The binder covers a patch of a 2Fe-2S ferredoxin-type domain-containing protein from Pseudomonadota, made up of strands, their neighboring loops and short helical stretches. The surface mixes acidic side chains and arginines with a tyrosine and a proline-proline-glycine segment. All structures and outcomes described here are computed predictions, plausible but untested by experiment.

Target sequence: MPPLNIVTFEHNGQTIAVEPGTRLIAAARQAGIFITSDCGGAGECGKCFVTIRDAEAPTPLDLRHVPPDRLVDGARLSCQYIVRRDCSVYIPPGKRRLNRFD

Starting antibody Fv: VH: QVQLQQSGAELVRPGTSVKVSCKASGYTFTYYEMQWIKQRPGQGLEWIGVISPGEGAADYNANFKGKATLTADKSSSIVYMQLSSLTSDDSAVYFCARHSRPHWDALEYWGQGTTLTVSS VL: DVVMTQTPLSLPVSLGDQASISCSSSQSLTGGNGVSYLHWYLQKPGQSPKLLIYKASNRASGVPDRFSGSGSGTYFTLKISRVEAEDLGVYFCSQTIGAPYTFGGGTKLEIK

This is the structural model for those sequences.
């Protein structure tokens, strides 16, 4: 069995185990956390970024939509970020919805 | 330079409400959360909550749910904290604070504090 | 909630002394990335708290190298190698591993 990756949500201390290759937004959903998702690759993802500790290198979409000084801090588009190892992520209250259809 | 300028001291009566402001300058207001911290005289520091100023959404310490309400005005770059049903336990200095970059979870920038005195 | 405990509550010193302040937590402050989410602040009389050390051991900008932080897990230490008058005040540790964010009760560094 391939090992699962542990995602820690820093706003509440919650953890979830996901299969390698799970997108961060999907990992959050499995944990009951509904990240703003109206930007699945559209030009609006600049408001949907979250901060990831020791984040992987930015994608071209991250470079386009995430403010440059936030990229240095580990900000990445949650809809594009692939969980390949254990990670910690901060999701501010402004990036969370009460349910997945907001 | 990042600056957080808070409103002045308040002397208010029990049972009333008060609204404290924190004006931010020197950075892009909507890119950073704003925290609020309470300090009673001779006491430690107590986290009240955090607001995302762009969206207006907030998380609260359970001890302050129903007591504190955080709001933001993007056009003026001001965050507000309203405290309701005031009692003497609410007498304290209140700080707004913002996390640093790249260390967003450590509070590098602090307002000067707003002293609230609740007196009959 | 994560409980933060500081010792001592008061630390009388002479100028030039070494000083050591401890902070413990009711839970590990280690995130999934191995980082310790423990920070130190100094509050001088009449002032706002000022960040000294972030993530256990990193000095904030402008903080002299006589300040050092160490520790991991649930136990952390702030050391001042040679206390100066400008170092007097109340020191707080804080955790940001999870909400609600909490602070230690403070340690007052004061002249004997």
């Amino acid at each position: 069995m391939p090992p699962l990756n542990i995602v820690t949500f820093e706003h509440n201390g919650q953890t979830i185990a996901v299969e390698p290759g799970t997108r961060l937004i999907a990992a959050a959903r499995q944990a009951g956390i509904f990240i703003t998702s109206d930007c699945g690759g559209a030009g609006e993802c600049g408001k949907c970024f979250v901060t990831i500790r020791d984040a992987e290198a930015p994608t071209p979409l991250d470079l386009r939509h995430v403010p440059p000084d936030r990229l240095v801090d580990g900000a990445r588009l949650s809809c594009q970020y692939i969980v390949r190892r254990d990670c910690s992520v901060y999701i501010p209250p402004g990036k969370r919805r009460l349910n997945r259809f907001d | 330079q990042v600056q957080l300028q808070q409103s002045g001291a308040e002397l208010v009566r029990p049972g009333t409400s008060v609204k404290v402001s924190c004006k931010a300058s020197g950075y892009t207001f909507t890119y950073y959360e704003m925290q609020w911290i309470k300090q009673r005289p001779g006491q430690g520091l107590e986290w009240i909550g955090v607001i995302s100023p762009g969206e207006g959404a907030a998380d609260y310490n359970a001890n302050f749910k129903g007591k504190a309400t955080l709001t933001a005005d993007k056009s003026s770059s001001i965050v507000y904290m309203q405290l309701s049903s005031l009692t003497s336990d609410d007498s304290a200095v209140y700080f707004c604070a913002r996390h640093s970059r790249p260390h967003w979870d450590a509070l590098e920038y602090w307002g000067q504090g707003t002293t609230l005195t609740v007196s009959s | 909630d994560v409980v933060m405990t500081q010792t001592p509550l008061s630390l009388p010193v002479s100028l030039g002394d070494q000083a050591s302040i401890s902070c413990s937590s009711s839970q590990s402050l280690t995130g999934g990335n191995g980082v310790s989410y423990l920070h130190w602040y100094l509050q001088k009389p009449g002032q706002s708290p000022k960040l000294l050390i972030y993530k256990a051991s990193n000095r904030a900008s402008g903080v002299p190298d006589r300040f050092s932080g160490s520790g991991s897990g649930t136990y952390f230490t702030l050391k001042i190698s040679r206390v100066e008058a400008e170092d007097l005040g109340v020191y707080f540790c804080s955790q940001t591993i999870g909400a609600p964010y909490t602070f230690g009760g403070g340690t007052k560094l004061e002249i004997k």

Numbering is sequential along each chain. Binder residues carry VH or VL, and residues without a prefix belong to the target. Each design is made from, and compared with, the best so far, called the incumbent.

## Design 1: VH S52D and VL N33D

Relative to the starting Fv, the design with VH S52D and VL N33D is predicted to bind far worse. VH Ser52 in CDR-H2 hydrogen bonds to the backbone of Gly94, whereas VL Asn33 in CDR-L1 only grazes Arg53, Asp54 and Ser88. The variant cannot be placed reliably on the target, and this pair alone does not show which aspartate is responsible. Neither is kept.

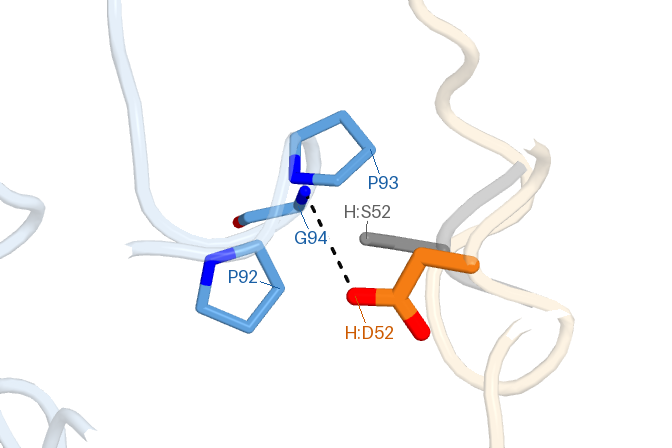
VH S52D is shown near Pro92, Pro93 and Gly94, with the old side chain gray, the new one orange and target residues blue. These views use one predicted model apiece and draw its polar contacts as dashes; some don't hold up in repeat predictions, and the text doesn't count them.

## Design 2: VH R101L and VH W104Y

VH R101L and VH W104Y, applied to the incumbent, yield a binder predicted to be about equivalent. In CDR-H3, VH Arg101 rests against Asp73, while leucine only brushes Asp69 and Asp73. VH Tyr104 retains the tryptophan's contact with Tyr90 and adds Thr51. Elsewhere, VH Tyr32 engages Asp69 and Arg70, and Glu10 trades its hydrogen bond with VL Tyr37 for a backbone one with VL Ala99. Gains and losses may cancel, and the incumbent stays.

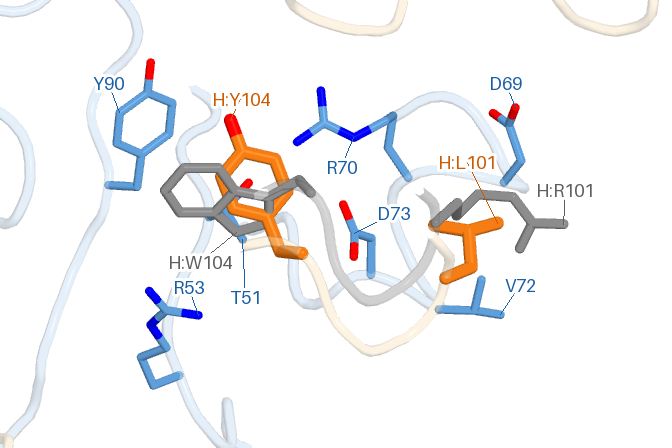
VH W104Y and VH R101L are shown with Thr51, Asp69, Asp73 and Tyr90.

## Design 3: VH S52D

VH S52D alone is expected to strongly disfavor complex formation. No dependable pose emerges, so this substitution suffices to explain the loss in design 1. Aspartate probably cannot reproduce the serine hydroxyl's hydrogen bond to the Gly94 backbone, and its charge would be costly to bury there. Serine is retained.

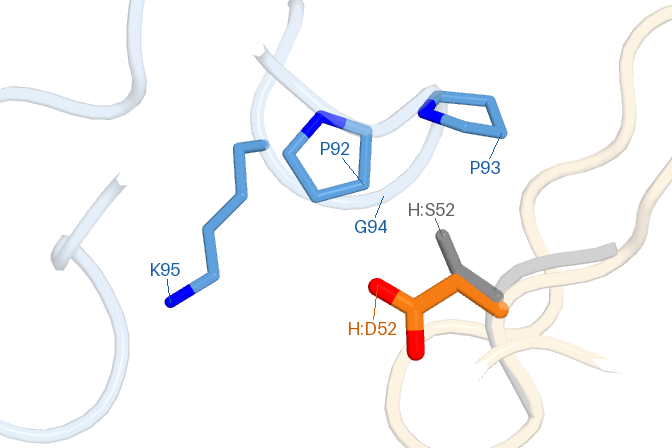
VH S52D is overlaid on the incumbent's pose beside Pro92, Pro93, Gly94 and Lys95.

## Design 4: VH R101Y and VH W104F

Once VH R101Y and VH W104F are introduced, the binder is expected to bind about as before. VH Tyr101 preserves the contact with Asp73 and both packs against and hydrogen bonds to Arg70. VH Phe104 touches Thr51 and Arg53 as well as Tyr90. A smaller aromatic ring again appears tolerated, but the added contacts bring no clear benefit and the incumbent is unchanged.

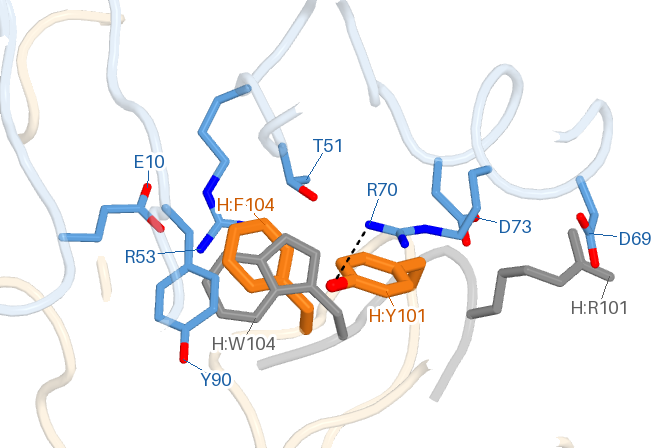
VH W104F and VH R101Y are shown with Thr51, Arg53, Arg70, Asp73 and Tyr90.

## Design 5: VH E55H and VH W104D

Relative to the incumbent, the design with VH E55H and VH W104D is predicted to bind worse. VH Glu55 originally lies against Gly94 and VH Trp104 against Tyr90. The variant adopts a different pose, in which neither replacement holds a lasting contact. Exchanging a broad ring for a short carboxylate is a plausible cause, although the histidine may contribute. Both are discarded.

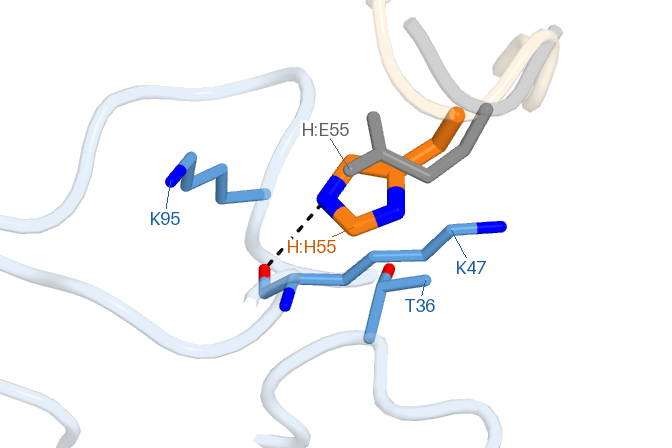
VH E55H is shown near Thr36, Lys47 and Lys95, with the old binder overlaid on the new pose.

## Design 6: VH E33M and VH D59E

VH E33M and VH D59E together yield what is predicted to be a much looser binder. In the incumbent, VH Glu33 contacts Pro92, and VH Asp59 lies against Pro93 while forming a salt bridge with Arg96. The variant has no reliable pose. Glutamate may be too long to preserve that arrangement, or methionine may fit poorly beside Pro92. Neither is carried forward.

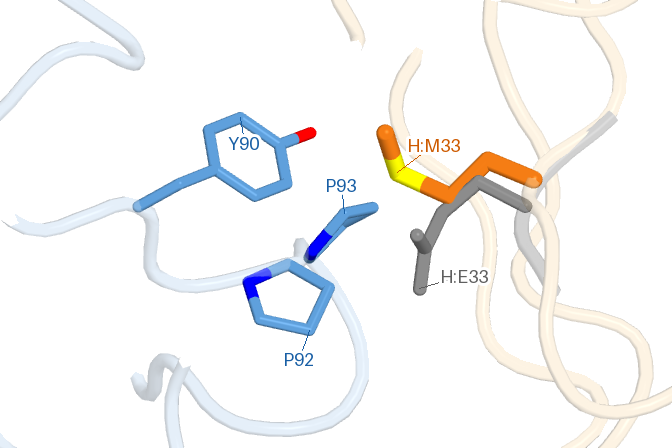
VH E33M is shown with Tyr90, Pro92 and Pro93.

## Design 7: VL G31H

VL G31H is predicted to favor complex formation. The glycine in CDR-L1 scarcely reaches Ser88, whereas histidine packs against Arg53 and Ser88 and hydrogen bonds to the latter. A polar ring appears to suit this site by filling space while pairing with the serine.

The pose also shifts, bringing VH His103 onto Tyr90, VH Trp104 onto Ile52 and VL Asn33 onto Asp54. The salt bridge from VH Asp105 to Arg53 is lost, as are the hydrogen bonds from VL Gly32 to Ser88 and from VL Tyr37 to Glu10. This design becomes the incumbent.

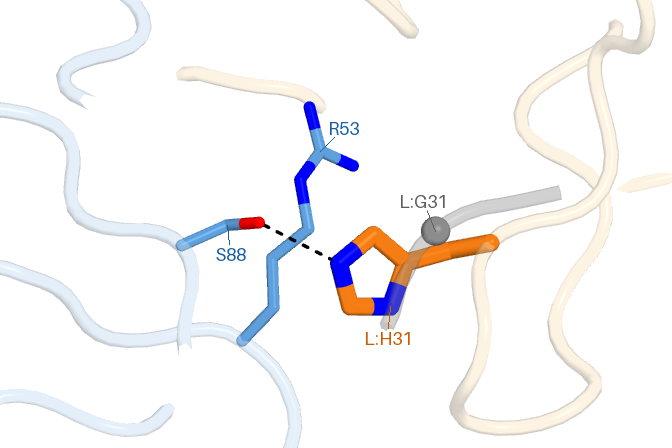
VL G31H is shown with Arg53 and Ser88, with the old binder overlaid on the new pose.

## Design 8: VH E55S and VL N33F

With VH E55S and VL N33F in place, the binder is predicted to bind much more loosely. The substitutions remove the glutamate lying against Gly94 and the asparagine now touching Asp54, and no credible pose results. Serine may be too short to cover Gly94, and phenylalanine offers a carboxylate no polar partner, but their effects cannot be separated. The incumbent stands.

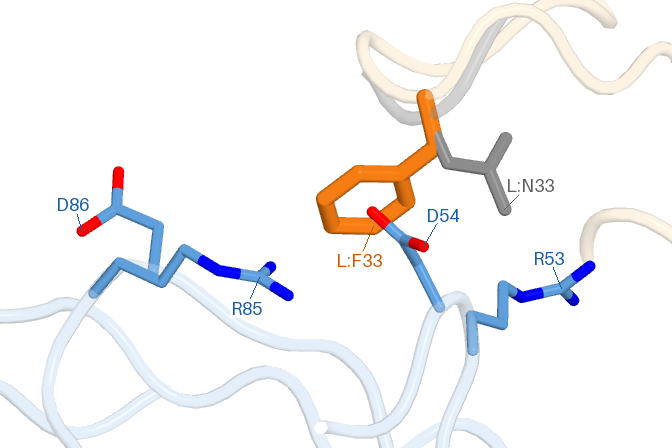
VL N33F is overlaid on the incumbent's pose near Arg53, Asp54, Arg85 and Asp86.

## Design 9: VH E55T and VH D59L

Compared with the incumbent, the design with VH E55T and VH D59L is expected to bind far worse. Both positions lie in CDR-H2, where the original residues contact Gly94, Pro93 and Arg96. The variant's placement is uncertain. Leucine cannot form the salt bridge to Arg96, which may explain the loss, though threonine could also disturb packing at Gly94. Both are dropped.

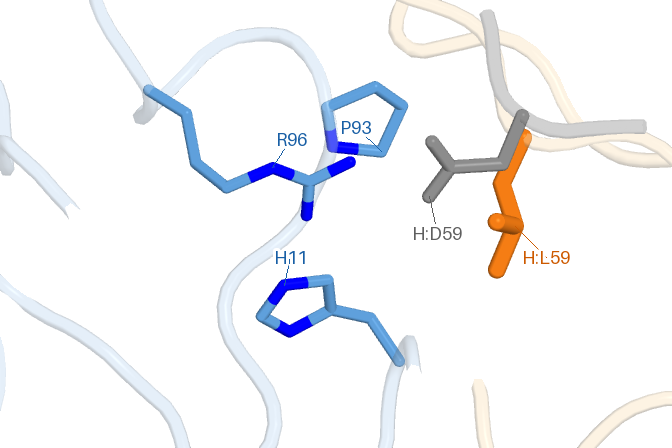
VH D59L is overlaid on the incumbent's pose with His11, Pro93 and Arg96.

## Design 10: VH A58L

VH A58L, applied to the incumbent, is expected to yield a far looser binder. VH Ala58 makes only glancing contact with Pro93, and the variant lacks a trustworthy pose, so the contacts do not explain the result. The larger side chain might distort CDR-H2 between VH Ala57 and VH Asp59, which both rest on Pro93. Alanine stays.

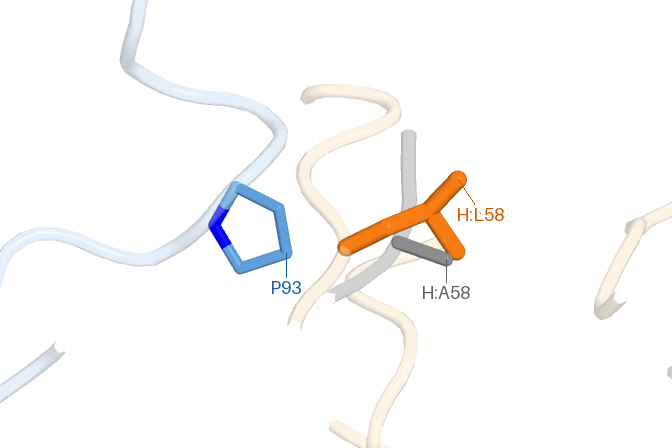
VH A58L is overlaid on the incumbent's pose beside Pro93.

## Design 11: VH R101Q and VL G32F

As modelled, the combination of VH R101Q and VL G32F favors complex formation. VH Gln101 still touches Asp73 but gives up the salt bridge that arginine makes in the incumbent. VL Phe32 lies against Asp86 and Cys87, where glycine has no persistent contact. In addition, VH Tyr32 meets Arg70 and VL Asn33 hydrogen bonds to Asp54. The added aromatic surface may drive the gain, but neither substitution is tested alone. Both enter the incumbent.

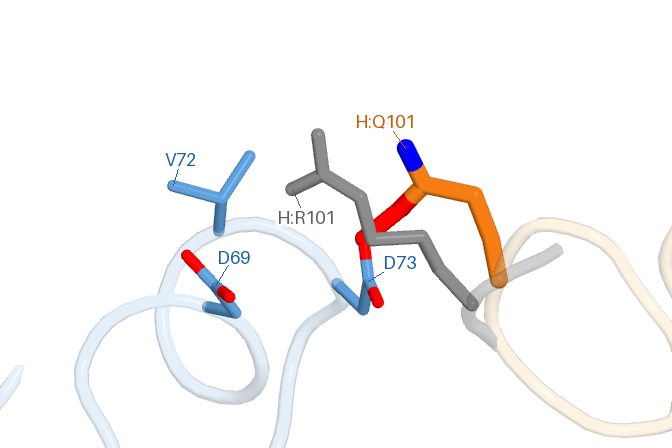
VH R101Q is shown with Asp69, Val72 and Asp73.

## Design 12: VH D59S and VL A99F

Once VH D59S and VL A99F are introduced, the binder is predicted to bind far more loosely. VH Ser59 stays against Pro93, but the salt bridge to Arg96 becomes a hydrogen bond. In CDR-L3, VL Phe99 packs against His11 and Tyr90, whereas alanine only skims Glu10 and His11. VH Tyr32 gains a hydrogen bond to Asp69 and VH Pro102 reaches Val72, while VL Asn33 loses its hydrogen bond to Asp54. The missing charge pair may outweigh the new packing, or phenylalanine may crowd the interface. Neither is kept.

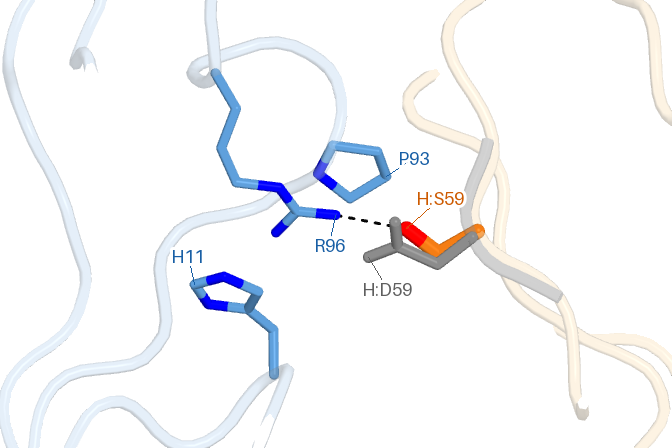
VH D59S is shown with His11, Pro93 and Arg96.

## Design 13: VH S100G and VH W104Y

Relative to the incumbent, the design with VH S100G and VH W104Y is predicted to bind better. VH Tyr104 retains the tryptophan's contacts with Thr51, Arg53 and Tyr90, exchanges Ile52 for Asp73 and adds a hydrogen bond to Glu10. A ring tipped with a hydroxyl seems suited to this partly charged surface. Neither residue at VH position 100 steadily touches the target, so glycine may act through loop shape. VH W104Y also occurs in the neutral design 2, suggesting that the gain depends on the accompanying residues. Both substitutions are carried forward.

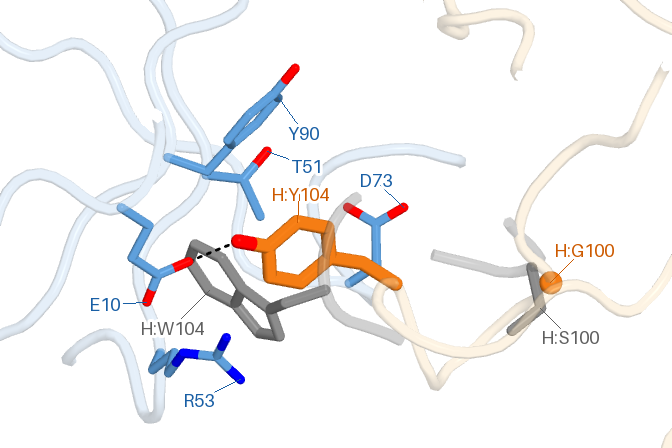
VH W104Y and VH S100G are shown with Glu10, Thr51, Arg53, Asp73 and Tyr90, with the old binder overlaid on the new pose.

## Design 14: VH Y104D and VL N33S

VH Y104D and VL N33S together are predicted to yield a much looser binder. The variant settles into no reliable pose. Aspartate removes the ring at VH position 104 and would put negative charge near Glu10 and Asp73, consistent with the loss in design 5. Serine may also fail to maintain the hydrogen bond and packing of VL Asn33 with Asp54. The incumbent remains.

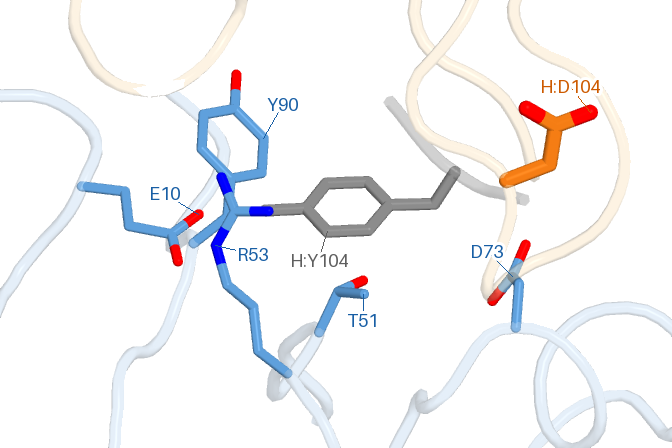
VH Y104D is overlaid on the incumbent's pose with Glu10, Thr51, Arg53, Asp73 and Tyr90.

## Design 15: VL Y37N

VL Y37N is expected to strongly disfavor complex formation. VL Tyr37 lies against Arg53 and hydrogen bonds to it, while the shorter asparagine hardly reaches Arg53 or Glu10. VH Tyr104 also loses its hydrogen bond to Glu10, VL His31 its packing with Arg53, and VL Asn33 its packing with Asp54. The tyrosine therefore appears to support neighboring contacts, and it is retained.

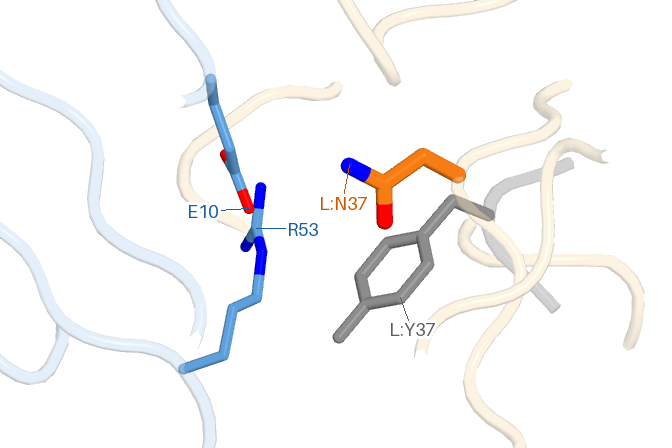
VL Y37N is shown with Glu10 and Arg53.

## The final design and the target's preferences

Design 13 is the best overall and is predicted to bind far better than the starting Fv. It carries VH S100G, VH R101Q, VH W104Y, VL G31H and VL G32F.

Final sequence: VH: QVQLQQSGAELVRPGTSVKVSCKASGYTFTYYEMQWIKQRPGQGLEWIGVISPGEGAADYNANFKGKATLTADKSSSIVYMQLSSLTSDDSAVYFCARHGQPHYDALEYWGQGTTLTVSS VL: DVVMTQTPLSLPVSLGDQASISCSSSQSLTHFNGVSYLHWYLQKPGQSPKLLIYKASNRASGVPDRFSGSGSGTYFTLKISRVEAEDLGVYFCSQTIGAPYTFGGGTKLEIK

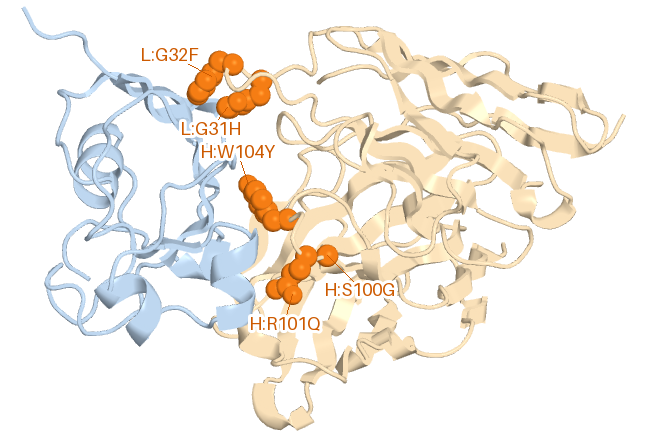
The final complex is shown with the target pale blue, the binder pale orange and side chains that differ from the start as orange spheres.

The predictions favor leaving the binder intact where it meets Pro92 through Arg96. This means a small hydroxyl at VH Ser52, a small side chain at VH Ala58 and, on evidence from paired substitutions only, VH Glu33, VH Glu55 and the salt-bridging VH Asp59.

Around Arg53, Ser88 and Tyr90, they favor rings. VL His31 and VL Tyr37 combine packing with hydrogen bonds, and each is supported by a single substitution. Paired substitutions point to an aromatic residue at VH position 104, preferably tyrosine alongside VH Gly100, and to VL Phe32 against Asp86 and Cys87, with VL Asn33 kept for Asp54. VH position 101 appears permissive and need not be charged.

The predictions argue against aspartate at VH positions 52 and 104, bulk at VH position 58, replacement of VH Asp59 and shortening of VL Tyr37.